An aspartate flanked by aromatic side chains marks the site addressed here, on the DUF6869 domain-containing protein of Saezia sanguinis. Every structure and binding outcome below comes from computational prediction, and none has been measured.

Target sequence: MLLISGIDPSNIGPSEISRIAKAWIERYEKINLDDEKPMILPADTNPWGDAAMFDLVNYFPGKAFLVIDEVLLQTDHEAVLCNLAAGPLESLLAKYGEAVMPQIEYRAKNSGKFRGLFSWMYQVTSDELWEQIVALVNIDR

Starting minibinder, 78 residues: MSDDDDDDDKDGISLEAFLAFVKRAKEILEEIIKVAEKLEKSSSPDDSDEKKDIVKLKENIRELKVLYFSFQRKIRRQ

Modelled complex:
Amino acid sequence: MLLISGIDPSNIGPSEISRIAKAWIERYEKINLDDEKPMILPADTNPWGDAAMFDLVNYFPGKAFLVIDEVLLQTDHEAVLCNLAAGPLESLLAKYGEAVMPQIEYRAKNSGKFRGLFSWMYQVTSDELWEQIVALVNIDR
Amino acid sequence: MSDDDDDDDKDGISLEAFLAFVKRAKEILEEIIKVAEKLEKSSSPDDSDEKKDIVKLKENIRELKVLYFSFQRKIRRQ
Repeated sequence: MLLISGIDPSNIGPSEISRIAKAWIERYEKINLDDEKPMILPADTNPWGDAAMFDLVNYFPGKAFLVIDEVLLQTDHEAVLCNLAAGPLESLLAKYGEAVMPQIEYRAKNSGKFRGLFSWMYQVTSDELWEQIVALVNIDR
Repeated sequence: MSDDDDDDDKDGISLEAFLAFVKRAKEILEEIIKVAEKLEKSSSPDDSDEKKDIVKLKENIRELKVLYFSFQRKIRRQ
């Protein structure tokens, strides 16, 4: 299968995960959510990072979570994180539902930054699953 | 020295910011329609081009959601 990002599906290791995370950050870090002007995607944008995340969400969801981890490690930039949450993370929940709850549960228990991503998301799941997510987001460690 | 009155910027949203939000939302919706019409016309056997159009559609929809979150933040702070 040929991925739209051009990534070799047999060779998605740590360097590719890092490359995708960097591309995501570079695209969105120039946007300030508190700017009075609306957010504008760059007109000459390179969509490779988004294409790569689309491929990972659709075919390698475990690795999509690894890219999310890497972005969270590299930056606190709100526009980067908002787009990460409202894009790939939301898509993972919408596409896989209960099947990705172990991945979400593990991260939510170990990362306040990961829990914070859910403040940027709409409910895309059943009420029952969303109640589980809300409970995880409100864990006091 | 006399103080400038800066308190007016702490509540609500300016008309200019509101109109900019509406204009941008309309532009994003127009792009969504344009990409959706391209997908309807293209019965392309090339999955790659169709997938790229789907990515663009998802990006436009996400941009609208982020615009909404940004606007809500401005209302709550202003």

The binder engages mainly through its second helix, where Arg62 pairs with that aspartate, target Asp50. Each candidate carries substitutions in the best binder so far, called the template.

Lys58Leu with Lys65Pro is strongly disfavored by the calculation. In the template, Lys58 rests against target Phe54, while Lys65 forms a salt bridge with target Glu90, hydrogen-bonds to the Ala86 backbone and touches Tyr122. The candidate cannot be placed reliably. Proline removes the charge and probably disturbs the helix, although the two substitutions are not separated.

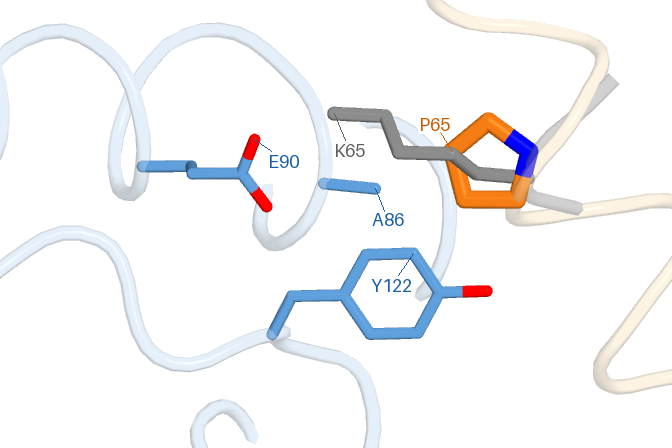
Lys65Pro overlaid on the template pose near target Ala86, Glu90 and Tyr122, with the old side chain gray, the new one orange and target residues blue. In every panel, a dashed line is a polar contact in that particular model; a bond that most other predictions lack is treated as absent in the text.

Lys51Gly with Lys65Asp is predicted to bind far worse, and no dependable complex emerges. Glycine lacks the side chain through which Lys51 reaches target Ile4, Phe54 and Tyr59, and aspartate would face the like charge of target Glu90. Both replacements of Lys65 are consistent with a need for its positive charge, but neither is made alone.

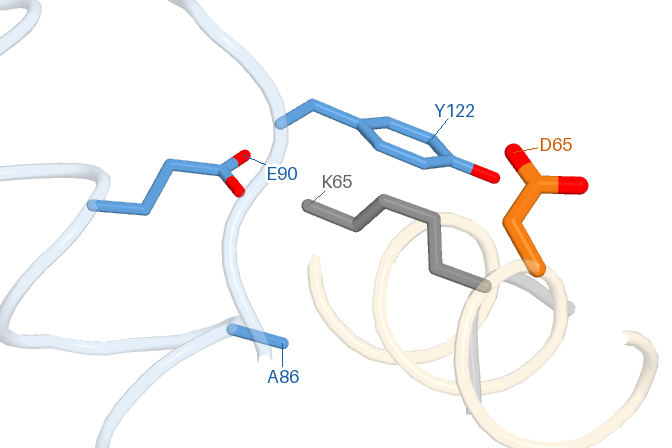
Lys65Asp overlaid on the template pose beside target Ala86, Glu90 and Tyr122.

The calculation favors the candidate with Val66Ile and Phe69Met, which becomes the template. Isoleucine keeps valine's contacts with target Met39 and Cys82 and extends to Asn83 and Ala86, while methionine takes the ring's place against target Trp120 and Tyr122. Nearby, binder Arg73 exchanges a salt bridge with target Asp34 for a hydrogen bond to the Ser119 backbone. Fuller nonpolar packing may explain the pair's advantage.

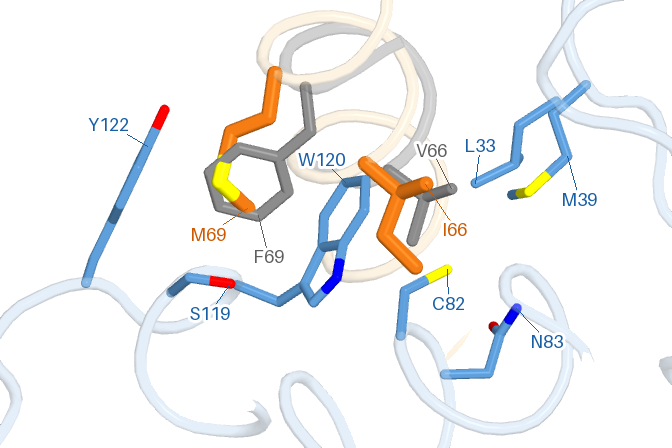
Val66Ile and Phe69Met among target Met39, Cys82, Asn83, Trp120 and Tyr122.

With Lys51Met and Arg62Met, predicted binding is much worse. Besides pairing with target Asp50, Arg62 hydrogen-bonds to target Tyr28 and Asn83, and Lys51 does so to target Tyr59 and the Leu2 backbone. Methionine retains length but offers neither charge nor hydrogen-bond donors, which may be why the binder finds no convincing position.

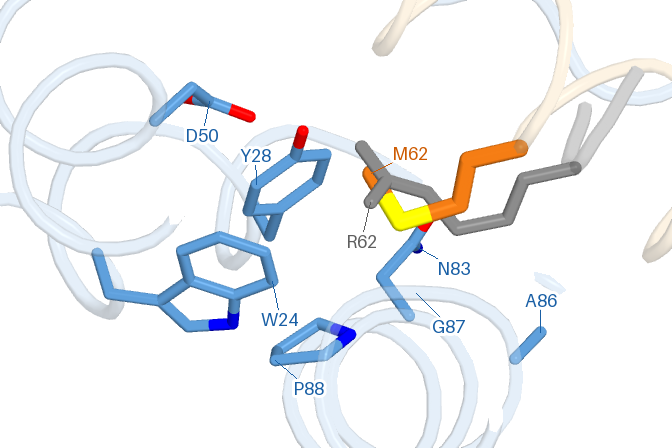
Arg62Met with target Trp24, Tyr28, Asp50 and Asn83.

Arg62Tyr with Tyr68Arg is heavily disfavored, and the binding mode becomes uncertain. Tyr68 only grazes target Tyr122, so position 62 is the likelier cause: a rigid, neutral ring cannot reproduce arginine's salt bridge with target Asp50.

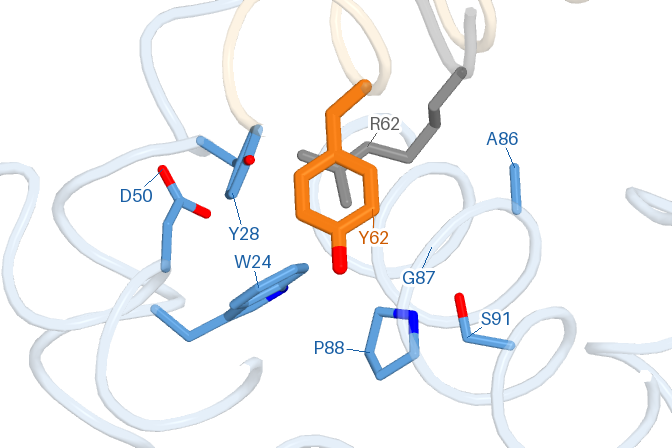
Arg62Tyr with target Trp24, Tyr28, Asp50 and Ala86.

Arg24Gln and Tyr68Phe together are predicted to bind better and are carried forward. On the first helix, Arg24 lies against target Pro38 and Ile40, whereas glutamine meets target Lys37, a neighbor that may prefer an uncharged partner. Position 68 remains at the fringe of target Tyr122 after losing its hydroxyl. Neither substitution can be credited individually.

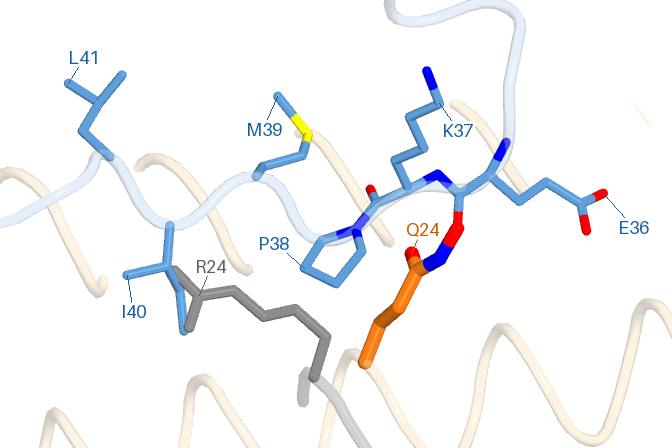
Arg24Gln beside target Lys37, Pro38 and Ile40.

Glu63Asp alone is strongly disfavored by the calculation. The second-helix glutamate leans on target Ile40, while aspartate, one methylene shorter, only skims target Leu41 and Asn83. Because the charge is unchanged, lost reach may matter in this template, though the contact change is small for so large an effect.

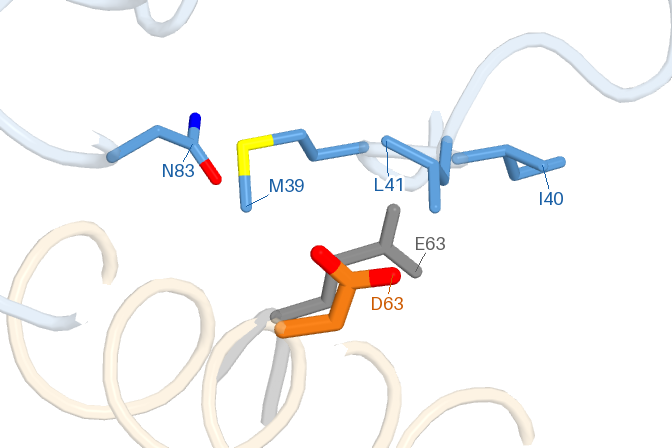
Glu63Asp near target Ile40, Leu41 and Asn83.

Glu59Val is favored and enters the template. The glutamate forms a salt bridge with target Arg27 but also sits close to the negative charge of target Asp50. Valine keeps the contact with Asp50 without that charge, and binder Arg62 now touches target Trp24. Relief of repulsion plausibly outweighs the lost salt bridge.

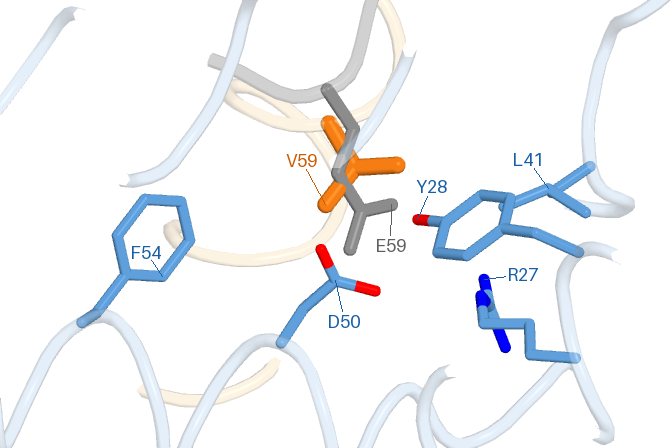
Glu59Val with target Arg27, Asp50 and Phe54.

Glu27Asp with Asn60Ala is predicted to bind worse. Position 27, on the first helix, stays marginal to target Pro38 and Ile40, and position 60, on the second, has no persistent partner in either form. The contacts do not explain the decline.

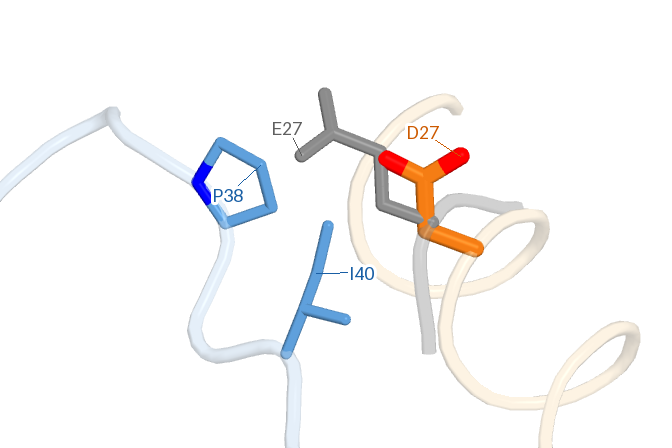
Glu27Asp near target Pro38 and Ile40.

Ser70Thr and Lys74Ser leave predicted binding about the same, so the template stands. Threonine, like serine, merely brushes target Leu33 and Trp120. Shortening Lys74 gives up only a glancing approach to target Leu33 and Asp34, so there appears to be little to lose in this template.

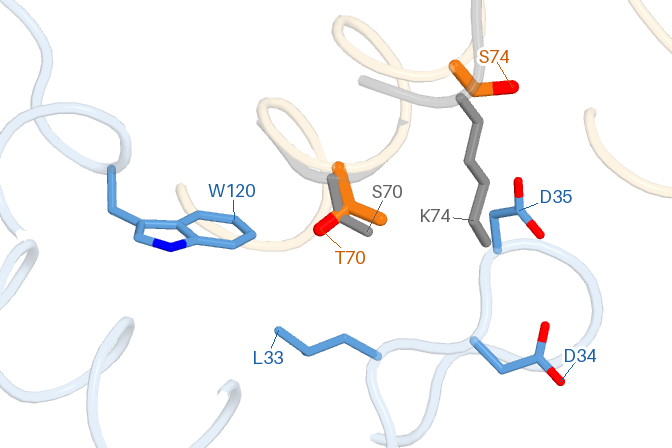
Ser70Thr and Lys74Ser beside target Leu33, Asp34, Asp35 and Trp120.

Met69Trp with Gln72Tyr is neither favored nor disfavored and is not retained. Methionine touches target Trp120, Met121 and Tyr122, whereas tryptophan keeps only Trp120, and position 72 loses its faint contact with Tyr122. Gains elsewhere, including binder Ile54 against target Phe54, may offset these losses.

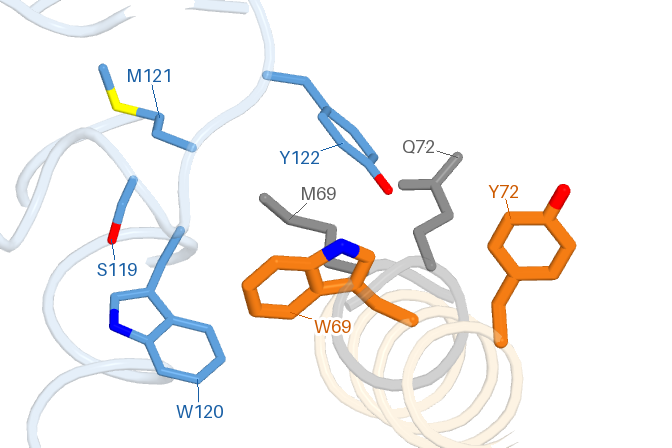
Met69Trp and Gln72Tyr with target Trp120, Met121 and Tyr122.

Ser48Leu combined with Glu63Asp is predicted to bind better, and both enter the template. Serine has no lasting contact, but leucine reaches the nonpolar target residues Leu2 and Ile4, a plausible source of the gain, though it is not tested alone. Binder Lys74 also gains a hydrogen bond to the backbone of target Asp35. Glu63 no longer leans on target Ile40 in the template used here, which may explain why the previously costly aspartate, itself barely in contact, is now accommodated.

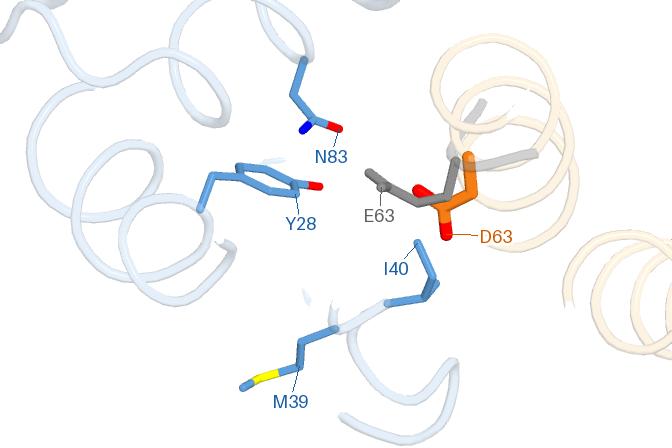
Glu63Asp with target Tyr28, Met39, Ile40 and Asn83.

For Ala20Asn with Lys23Asp, predicted binding is far worse. Neither first-helix position holds a steady contact before or after. Along the second helix, Val55 loses target Ala51 while Lys52 and Lys56 gain contacts, which suggests an indirect effect.

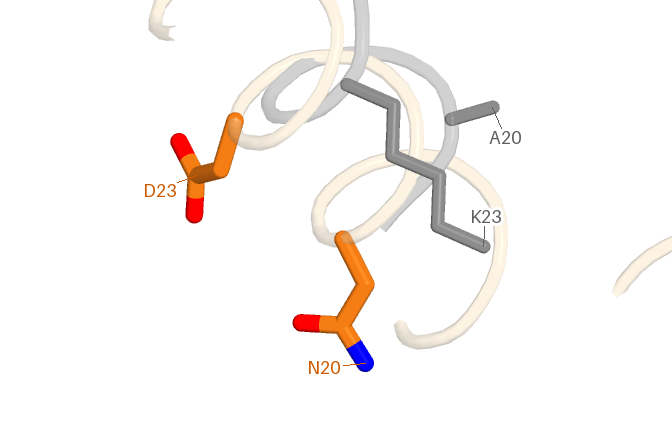
Ala20Asn and Lys23Asp, with the template overlaid on the new pose and no target residue near enough to draw.

Arg62Gln with Lys74His is sharply disfavored and yields no trustworthy complex. Glutamine is polar but shorter than arginine and cannot form the salt bridge with target Asp50. Histidine may also fail to reach the backbone of target Leu33 and Asp35, where Lys74 now hydrogen-bonds. Either loss could contribute.

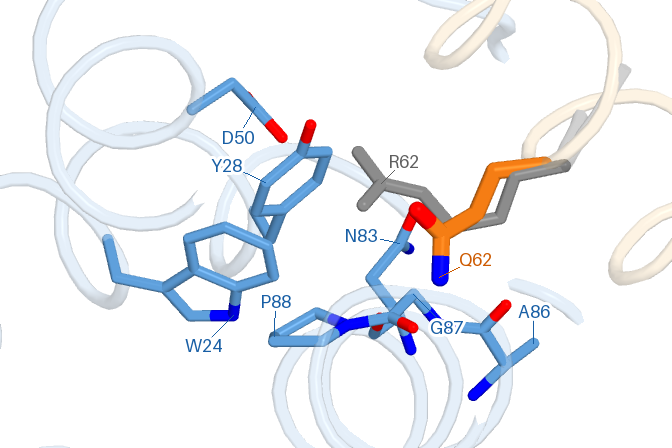
Arg62Gln overlaid on the template pose among target Trp24, Tyr28, Asp50 and Asn83.

Glu31Leu and Lys74Arg together are predicted to bind much worse. Position 31, on the first helix, has no steady contact either way. Arginine preserves the charge at 74 but loses lysine's hydrogen bonds to target Leu33 and Asp35, and binder Arg77 loses its salt bridge with target Asp34. The broader guanidinium group may fit this loop poorly, although an effect of Leu31 is not excluded.

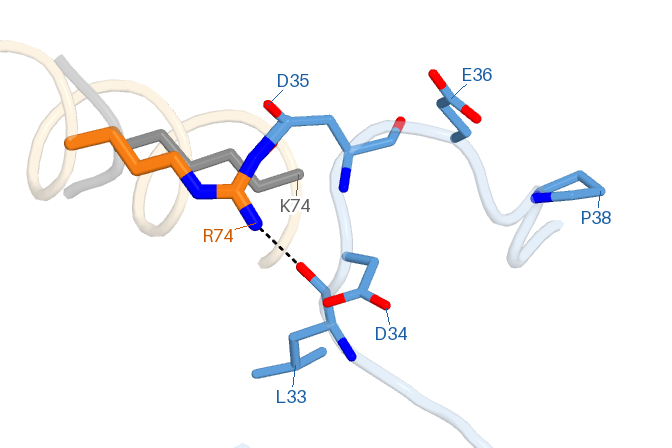
Lys74Arg beside target Leu33, Asp34 and Asp35.

Lys23Asp by itself is strongly disfavored, so the penalty seen earlier does not require Ala20Asn. Neither side chain engages the target steadily. However, binder Lys26 and Glu30 now meet target Tyr122, while Val55 and Lys58 lose target Ala51 and Phe54, respectively. The charge reversal may shift how the binder sits, for reasons the local contacts do not reveal.

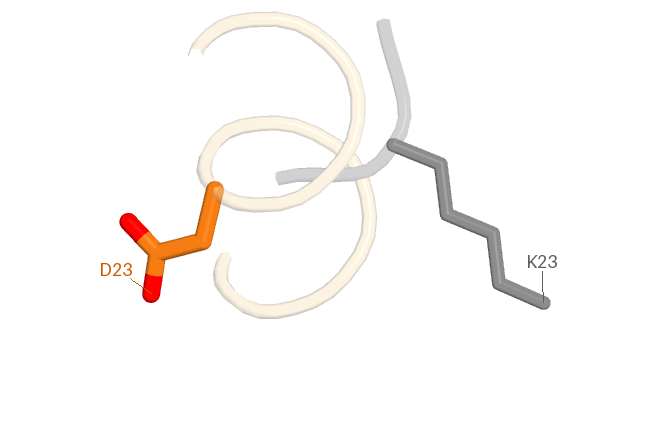
Lys23Asp, with the template overlaid on the new pose and no target residue near enough to draw.

The best design carries Arg24Gln, Ser48Leu, Glu59Val, Glu63Asp, Val66Ile, Tyr68Phe and Phe69Met. It is predicted to bind far better than the starting binder, and its interface is modelled with confidence.

Final sequence: MSDDDDDDDKDGISLEAFLAFVKQAKEILEEIIKVAEKLEKSSSPDDLDEKKDIVKLKVNIRDLKILFMSFQRKIRRQ

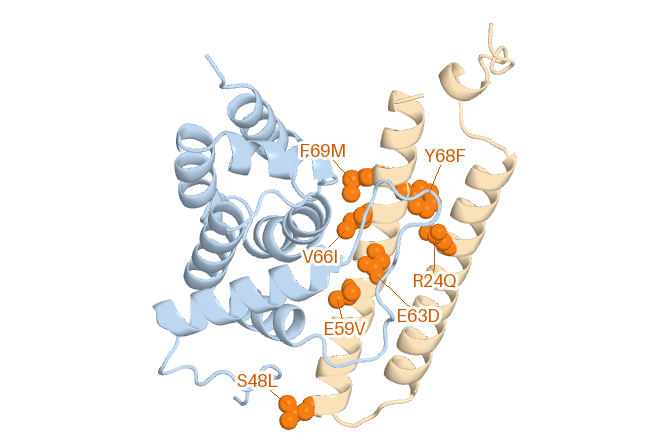
The final complex, with the target pale blue, the binder pale orange and the substituted side chains as orange spheres.

The predictions favor an interface carried by the binder's second helix and centered on Arg62, which engages target Asp50, Tyr28 and Asn83, with Lys65 facing target Glu90. Around these they favor nonpolar side chains: leucine at 48 against target Leu2 and Ile4, valine at 59 beside Asp50, isoleucine at 66 against Cys82 and Ala86, and methionine at 69 against Trp120 and Tyr122. Binder Ile54, Val55 and Lys58 cover target Phe54, while Lys74 and Arg77 meet the acidic loop around target Asp34. The calculation disfavors glutamate at 59, aspartate at 23, and every candidate that replaces Arg62 or Lys65 or puts arginine at 74, although each of those candidates carries a second substitution. Position 63 appears to depend on the rest of the design.